Student: The site I am looking at mixes greasy helix faces with charged side chains and a loop whose backbone offers hydrogen bonds. How does an antibody cover the hydrophobic parts while satisfying the polar ones? The target is the pentacotripeptide-repeat region of a PRORP domain-containing protein from flowering plants.

Target sequence: MIRSGCHPNEETFNVLISAFCKNEDFDGAVQVLREMVRRSVPFDSRTVHQVCNGLEHQGKYQLAKELLKELEAKKFLQEPLGN

Starting antibody Fv: VH: EVQLVESGGGLVQPGRSLRLSCAASGFISLLDIEHWVRQAPGKGLEWVSGITILNGKTDYADSVKGRFTISRDNAKNSLYLQMNSLRAEDTALYYCAKSLLPFGGVPIGNYYWGQGTLVTVSS VL: DIQMTQSPSSLSASVGDRVTITCRASQSIGNYLNWFQHKPGKAPKLLIYGASNLQSGVPSRFSGSGSGTDFTLTISSLQPEDFATYYCQQSITSTPHTFGQGTKLEIK

The predicted pose of the binder on its target:
């Protein structure tokens, strides 16, 4: 729940993603993660890994790949310069 | 639980070739990075090569570029290191290892190792 | 390539001593620094990840600190089983994962 006068933060979104993951609703978790990206809310490797592993466990490999490629394109994957 | 088992080590003459294998138990993930790391007698750990599952991108230490090729067989969930033009300095215990793609933020401690396979390059 | 330099290369200490090992990266690696313990005949064992996070199952006498280019591994009270070689490793990118040259910790 977002308090009056506050913007959602990483912790707020992480709680929401964790709730979706606990209920095995990984499609819902993807939508929350995409909203975080749209709002430029930071997230970390553990959040990405949890959602991706959940999708893979459900056999949704194409959706997992699309998500990871989207994150890579938006420069969330750490890579050396000058490759 | 991730288990990694290396094989294919042995005694080989300089200039010859050898292929190492690493069988992984469990599930292959798009998040996985697989590595070869070696330790020569009396020396430290040296990263040799890596491959990402997501896009198949490979990378090599300068000491082995052009001579070693990393690859994998997804159906067998197996990692390979083709070692050509072997030299005495390639003598080492070779480990396979597995880590995860870094998407920024807090690092995670998922780093798993096999037991190693010994390669001896000697006349 | 990122180069990792450990200091000292070797060190003698007694059971109960406080031990400090340092690691320097040739460029900033943020907090993407791992510490491994390696004993002959065994696979390396992860002790510390992300510069300061204690891996599950590792005794609390081990701690890590630092960020950017300068990092420290500390053993607060050395135990007999801690005699080993210790490696730092950078993992800021997918590959490569570069190791320091190692620090051999020997019993005095």
């Amino acid at each position: 729940m977002i308090r009056s006068g506050c913007h959602p933060n990483e912790e707020t979104f992480n709680v929401l993603i964790s709730a979706f993951c606990k209920n095995e609703d990984f499609d819902g978790a993807v939508q929350v993660l995409r909203e975080m990206v749209r709002r430029s809310v930071p997230f970390d490797s553990r959040t990405v890994h949890q959602v991706c592993n959940g999708l893979e466990h459900q056999g949704k490999y194409q959706l997992a790949k699309e998500l990871l490629k989207e994150l890579e394109a938006k420069k969330f994957l750490q890579e050396p310069l000058g490759n | 639980e991730v288990q990694l088992v290396e094989s294919g080590g042995g005694l080989v003459q300089p200039g010859r070739s050898l292929r190492l294998s690493c069988a992984a138990s469990g599930f292959i993930s798009l998040l996985d990075i697989e590595h070869w790391v070696r330790q020569a007698p009396g020396k430290g750990l040296e990263w040799v090569s890596g491959i990402t599952i997501l896009n198949g991108k490979t990378d090599y230490a300068d000491s082995v570029k052009g001579r070693f090729t990393i690859s994998r067989d997804n159906a067998k969930n197996s990692l390979y290191l083709q070692m050509n033009s072997l030299r005495a300095e390639d003598t080492a215990l070779y480990y396979c290892a597995k880590s995860l793609l870094p998407f920024g933020g807090v690092p995670i401690g998922n780093y798993y190792w096999g037991q190693g396979t010994l390669v001896t390059v000697s006349s | 390539d990122i180069q990792m330099t450990q200091s000292p290369s070797s060190l003698s200490a007694s059971v109960g001593d406080r031990v400090t090992i340092t690691c320097r990266a040739s460029q900033s690696i943020g907090n993407y620094l791992n510490w491994f313990q390696h004993k002959p005949g065994k696979a390396p064992k992860l002790l510390i990840y992300g510069a300061s996070n204690l891996q599950s199952g590792v005794p609390s006498r081990f701690s890590g600190s630092g960020s950017g280019t300068d990092f420290t591994l500390t053993i607060s009270s050395l135990q007999p089983e801690d005699f080993a070689t210790y490696y730092c490793q950078q993992s800021i990118t997918s590959t490569p994962h570069t190791f320091g040259q190692g620090t051999k910790l020997e019993i005095k």

Tutor: All the structures and binding effects here come from computation, not measurement. Numbering runs sequentially along each chain. HC and LC mark the antibody's heavy and light chains, and unmarked residues are the target's. Each round edits the parent, the best design so far.

Student: How does HC F103->L rank against the parent?

Tutor: Far below it in predicted binding. HC F103, in CDR-H3, lies against V48, L68, L71, F76 and L77, and its backbone hydrogen-bonds to S45. The variant has no reliable pose. Leucine is still hydrophobic, so I infer that this broad pocket needs the ring's size and shape.

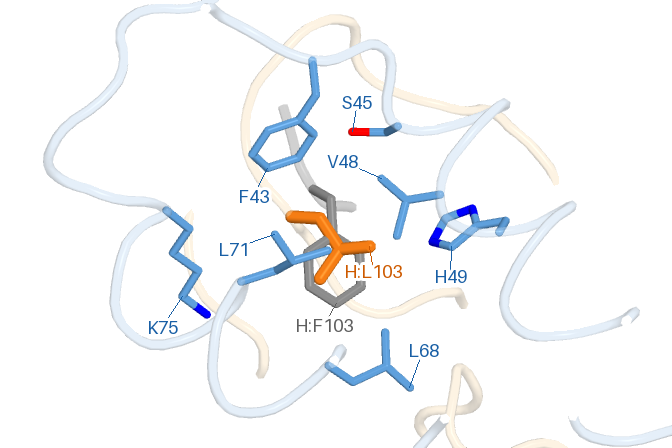
HC F103->L near target V48, L68 and L71, with the old side chain gray, the new one orange and target residues blue. In every panel, a dashed line is a polar contact in that particular model; the text counts only contacts that most of the models share.

Student: Would HC I108->E be preferred?

Tutor: No, the parent is predicted to bind better. HC I108 rests against R46 and H49. Glutamate might seem a partner for the arginine, but no dependable pose emerges. Losing nonpolar cover may cost more than the charge returns.

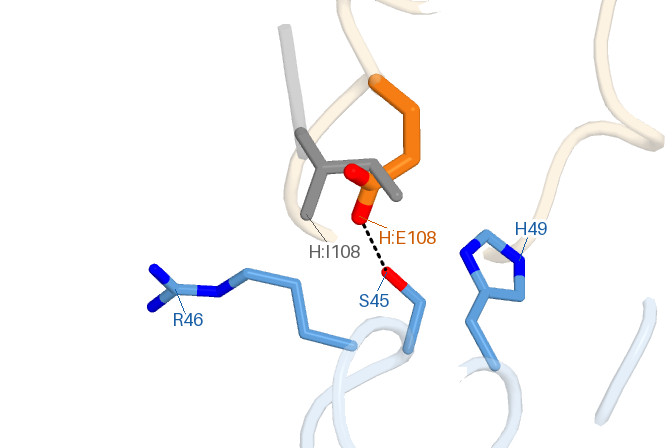
HC I108->E beside target S45, R46 and H49.

Student: Does HC F27->L + HC L31->F tighten or loosen binding?

Tutor: It loosens it greatly, by the look of the prediction. In CDR-H1, HC F27 covers E56 and Y61, while HC L31 fits against H49, C52 and L68. The variant's placement is uncertain. Moving the ring could leave a gap at one spot and crowd the other, but either edit could be responsible.

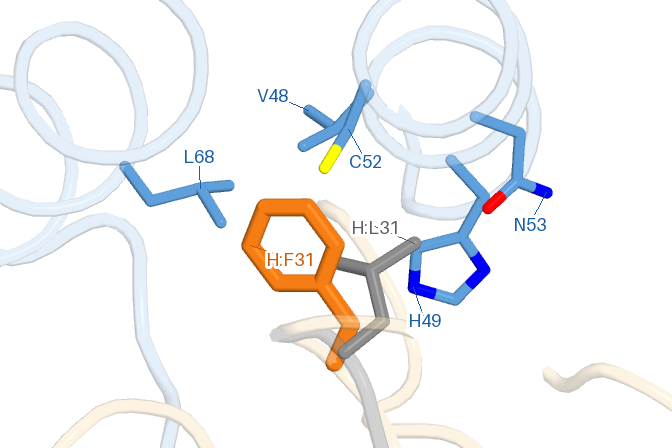
HC L31->F, laid onto the parent's pose, near target H49, C52 and L68.

Student: Would HC P102->W + HC G104->E improve our hit?

Tutor: No, it is a large predicted setback, with no trustworthy pose. HC P102 touches L77 and Q78, and the two positions make backbone-to-backbone hydrogen bonds with Q78 and F76 respectively. Proline and glycine may permit a turn that the bulkier pair cannot make.

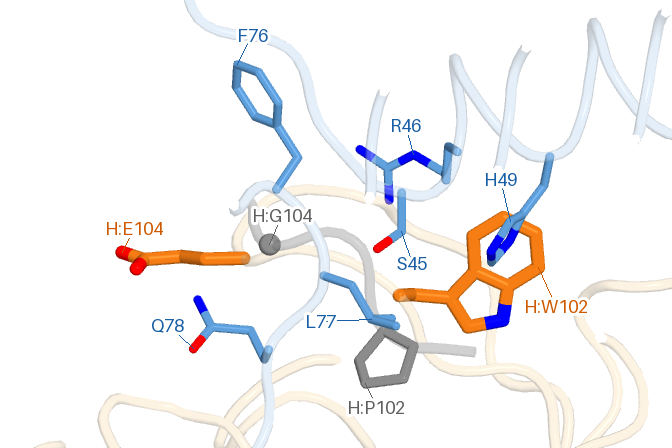
HC P102->W + HC G104->E, laid onto the parent's pose, near target F76, L77 and Q78.

Student: How does HC S29->T + LC T93->I alter the interaction?

Tutor: It is sharply diminished in the prediction. HC S29 hydrogen-bonds to E56, and LC T93, in CDR-L3, sits against E79 and P80. One edit adds a methyl beside a hydrogen-bonding group and the other removes a hydroxyl. Without a credible pose, I cannot say which matters.

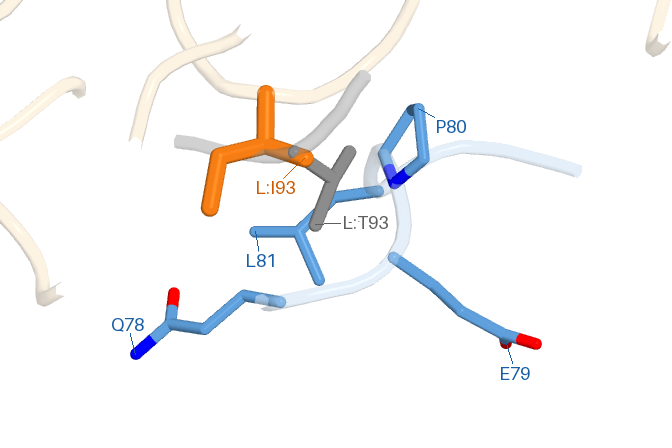
LC T93->I near target Q78, E79 and P80.

Student: Is HC L30->V + HC G104->K + HC G105->D + LC I92->W a gain or a loss?

Tutor: A large computed loss, and the pose is unresolved. HC L30 reaches A64, K65 and L68, with its backbone bonded to E56. HC G105 has no steady contact, and LC I92 only grazes Q78. Valine's shorter reach or the loss of two flexible glycines could hurt, but the edits are inseparable here.

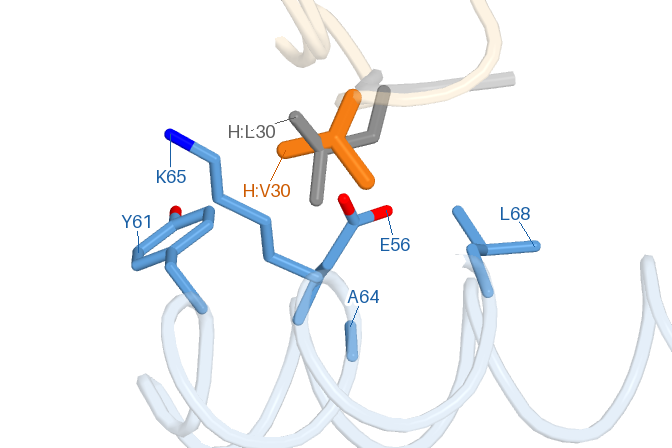
HC L30->V near target A64, K65 and L68.

Student: Where does HC L31->N + HC P102->A + HC F103->E + HC G104->S rank?

Tutor: Far below the parent in the prediction, with no settled pose. Two hydrophobic contacts turn polar while the CDR-H3 turn loses its proline and a glycine. Burying glutamate in the pocket around V48 and L71 should be costly, though this round does not isolate that.

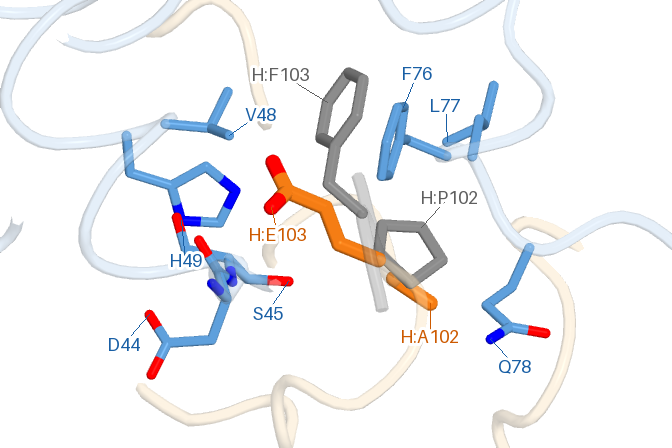
HC F103->E + HC P102->A, laid onto the parent's pose, near target V48, F76 and L77.

Student: Would HC L101->V + LC T93->V be preferred?

Tutor: No, the parent is expected to bind better. HC L101 contacts L77, and its backbone hydrogen-bonds to H49. Valine may fall short there, and at LC 93 it removes the hydroxyl near E79. The variant cannot be placed reliably, so both ideas stay tentative.

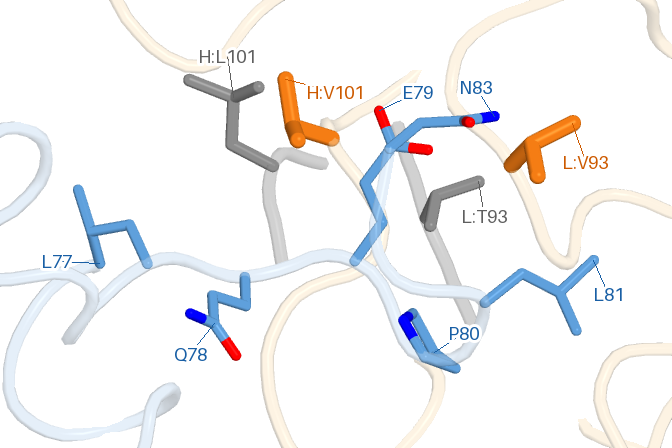
LC T93->V + HC L101->V near target L77, E79 and P80.

Student: With HC I28->T + HC L54->F, is binding tightened or loosened?

Tutor: Greatly tightened, going by the prediction, and this becomes the parent. In CDR-H2, HC F54 keeps leucine's contacts with L68 and K69 and extends to E72 and L77. The ring plausibly bridges helix and loop. HC 28 has no steady contact before or after, though it may contribute indirectly. HC F103 also gains packing on S45 and H49, while HC L30 leaves L68 and HC G104 loses its bond to F76.

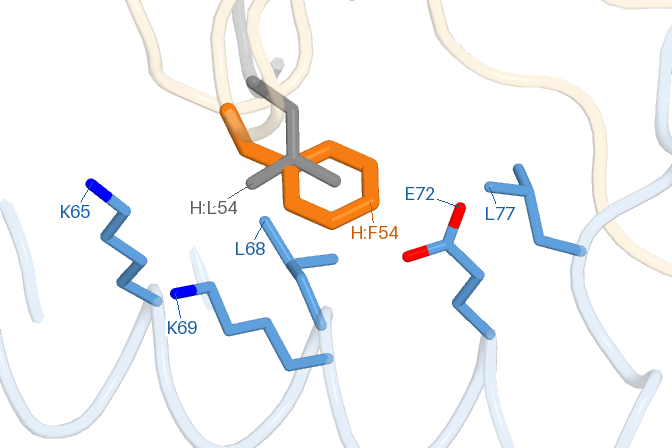
HC L54->F near target L68, K69, E72 and L77.

Student: Would swapping in LC S94->Q improve our hit?

Tutor: No, it is predicted to be a lateral change, so the parent stays. Serine just brushes L77 and Q78, whereas glutamine lies against L77. That added contact brings no evident benefit.

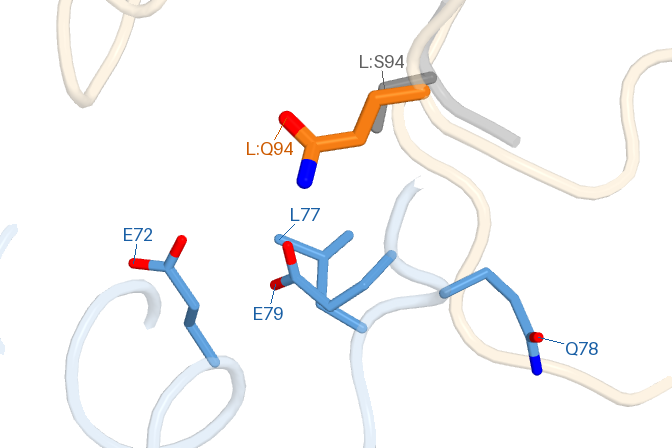
LC S94->Q beside target L77 and Q78.

Student: What does HC T52->I + LC Y32->S + LC N53->S + LC T93->L do to the interaction?

Tutor: It enhances it in the prediction, and all these edits carry forward. LC L93 trades threonine's contacts with E79 and P80 for packing on L77 and Q78, plus a backbone hydrogen bond to Q78. LC 32 gives up its contact with Q78, while HC 52 and LC 53 still have no steady partner. HC G104 regains its bond to F76, the HC V106 backbone bonds to S45, and LC I92 meets L81.

Leucine may suit LC 93 through its shape, since the variants with isoleucine or valine fare worse than their parent. None of these is tested alone, however.

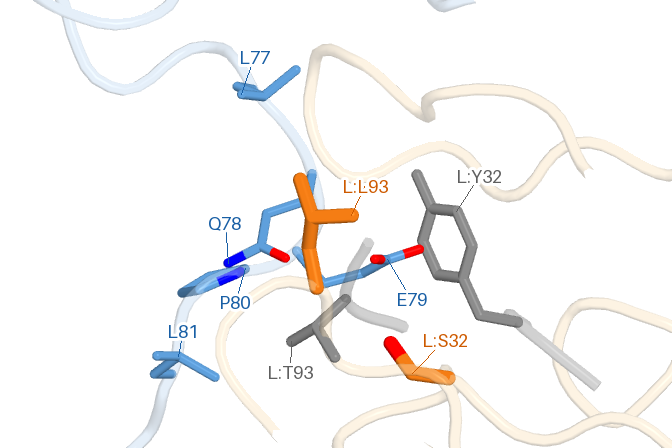
LC T93->L + LC Y32->S near target L77, Q78, E79 and P80.

Student: Would HC L30->D + HC I108->Y + LC S32->V + LC I92->R be a gain or a loss?

Tutor: A large predicted loss, and the pose shifts. HC D30 loses the backbone bond to E56 and the packing on A64 and K65, perhaps repelled by the acidic E56. HC Y108 keeps H49 but loses S45, LC R92 leaves L81 and only skims P80, and LC V32 finds no steady partner. CDR-H3 also loses hydrogen bonds to F76 and S45. The damage is too widespread to assign to one edit.

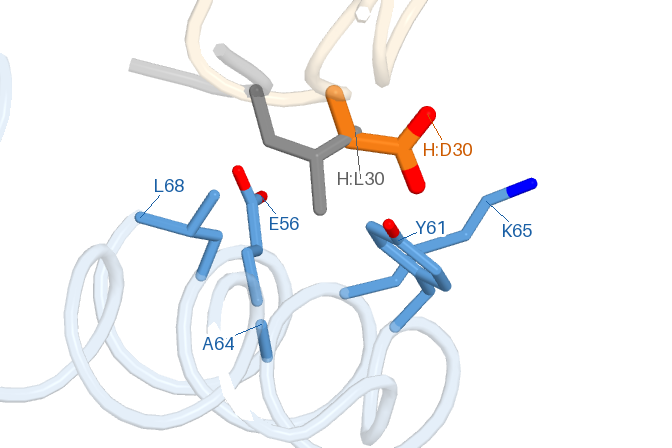
HC L30->D near target E56, Y61, A64 and K65.

Student: How should LC S32->P be ranked?

Tutor: Above the parent in predicted binding, so it takes over. Serine at this CDR-L1 position has no steady contact, whereas proline rests on Q78, as the original tyrosine does. New backbone-to-backbone bonds join HC F103 to S45 and HC G105 to E79. The compact, rigid ring may support Q78 while leaving CDR-H3 room to settle.

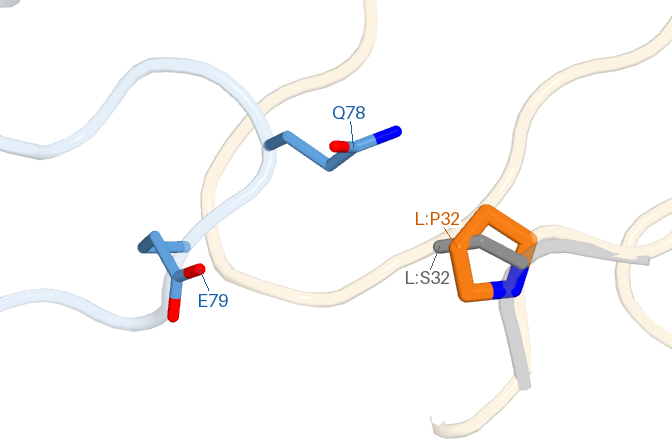
LC S32->P beside target Q78 and E79.

Student: Would HC F103->I + LC S91->T be preferred?

Tutor: No, the parent is modelled as the better binder. HC I103 keeps packing on S45, V48 and L77 and adds F43, but loses H49, L68, L71, F76 and the hydrogen bonds to S45. LC T91 loses serine's backbone bond to Q78, and HC P102 and LC L93 each lose a contact with Q78. Both edits may contribute, but as with leucine, an aliphatic side chain seems unable to span the pocket.

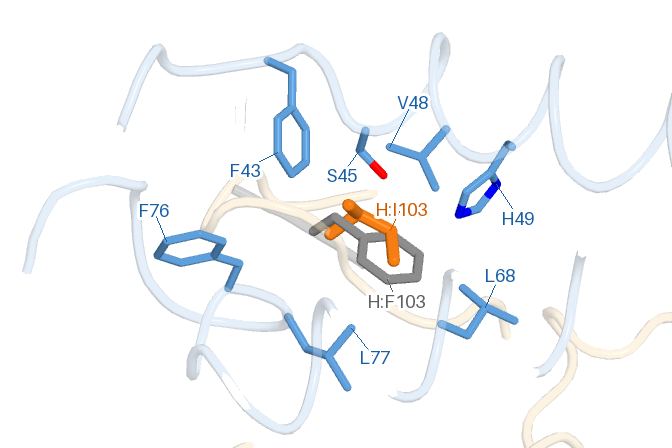
HC F103->I among target F43, V48, L68, F76 and L77.

Student: Does HC S29->D tighten or loosen binding?

Tutor: It loosens it greatly in the prediction, leaving no convincing pose. Serine can donate a hydrogen bond to E56, whereas aspartate probably brings a repelling charge. Size may matter too, given the earlier threonine variant, though that carries another edit.

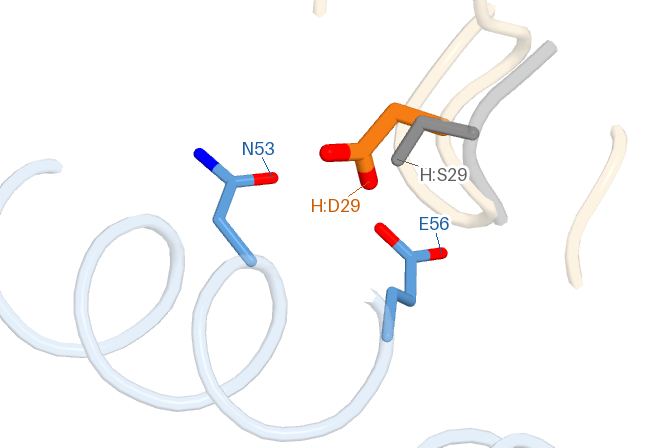
HC S29->D, laid onto the parent's pose, near target N53 and E56.

Student: Which design is best overall?

Tutor: The one from the LC S32->P round, predicted to bind far better than the start, with a confidently modelled interface. Relative to the start, it carries HC I28->T + HC T52->I + HC L54->F + LC Y32->P + LC N53->S + LC T93->L.

Its sequence: VH: EVQLVESGGGLVQPGRSLRLSCAASGFTSLLDIEHWVRQAPGKGLEWVSGIIIFNGKTDYADSVKGRFTISRDNAKNSLYLQMNSLRAEDTALYYCAKSLLPFGGVPIGNYYWGQGTLVTVSS VL: DIQMTQSPSSLSASVGDRVTITCRASQSIGNPLNWFQHKPGKAPKLLIYGASSLQSGVPSRFSGSGSGTDFTLTISSLQPEDFATYYCQQSILSTPHTFGQGTKLEIK

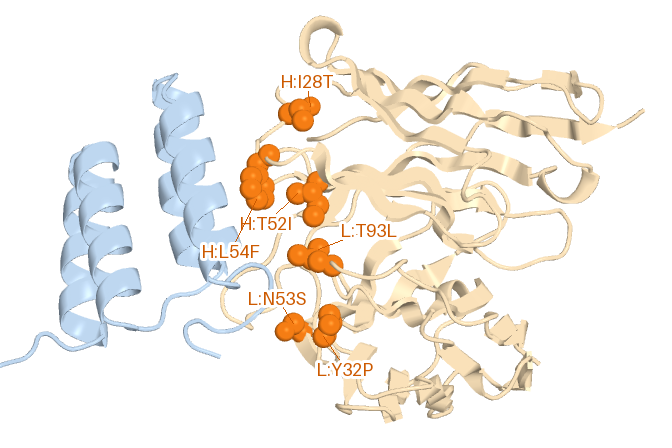
The whole final complex, with the target pale blue, the binder pale orange and side chains that differ from the start as orange spheres.

Student: So what does this target want from a binder?

Tutor: The predictions favor phenylalanine at HC 103, filling the pocket around V48, L68, L71, F76 and L77. They favor nonpolar cover around H49, from leucines at HC 31, 100 and 101 and isoleucine at HC 108. On evidence from combined edits, they also favor phenylalanine at HC 54 and leucine at LC 93, both reaching L77.

At the polar edges, the favored design meets E56 with HC S29 and the backbone of HC L30, and E72 with HC N55 and a salt bridge from HC K57. HC P102, HC G104 and HC G105 pair with the target loop's backbone, while LC P32 and LC S91 support Q78.

The predictions argue against acids at HC 29 or HC 108, aliphatic replacements for HC F103 and, less certainly, bulky or charged residues in the CDR-H3 turn.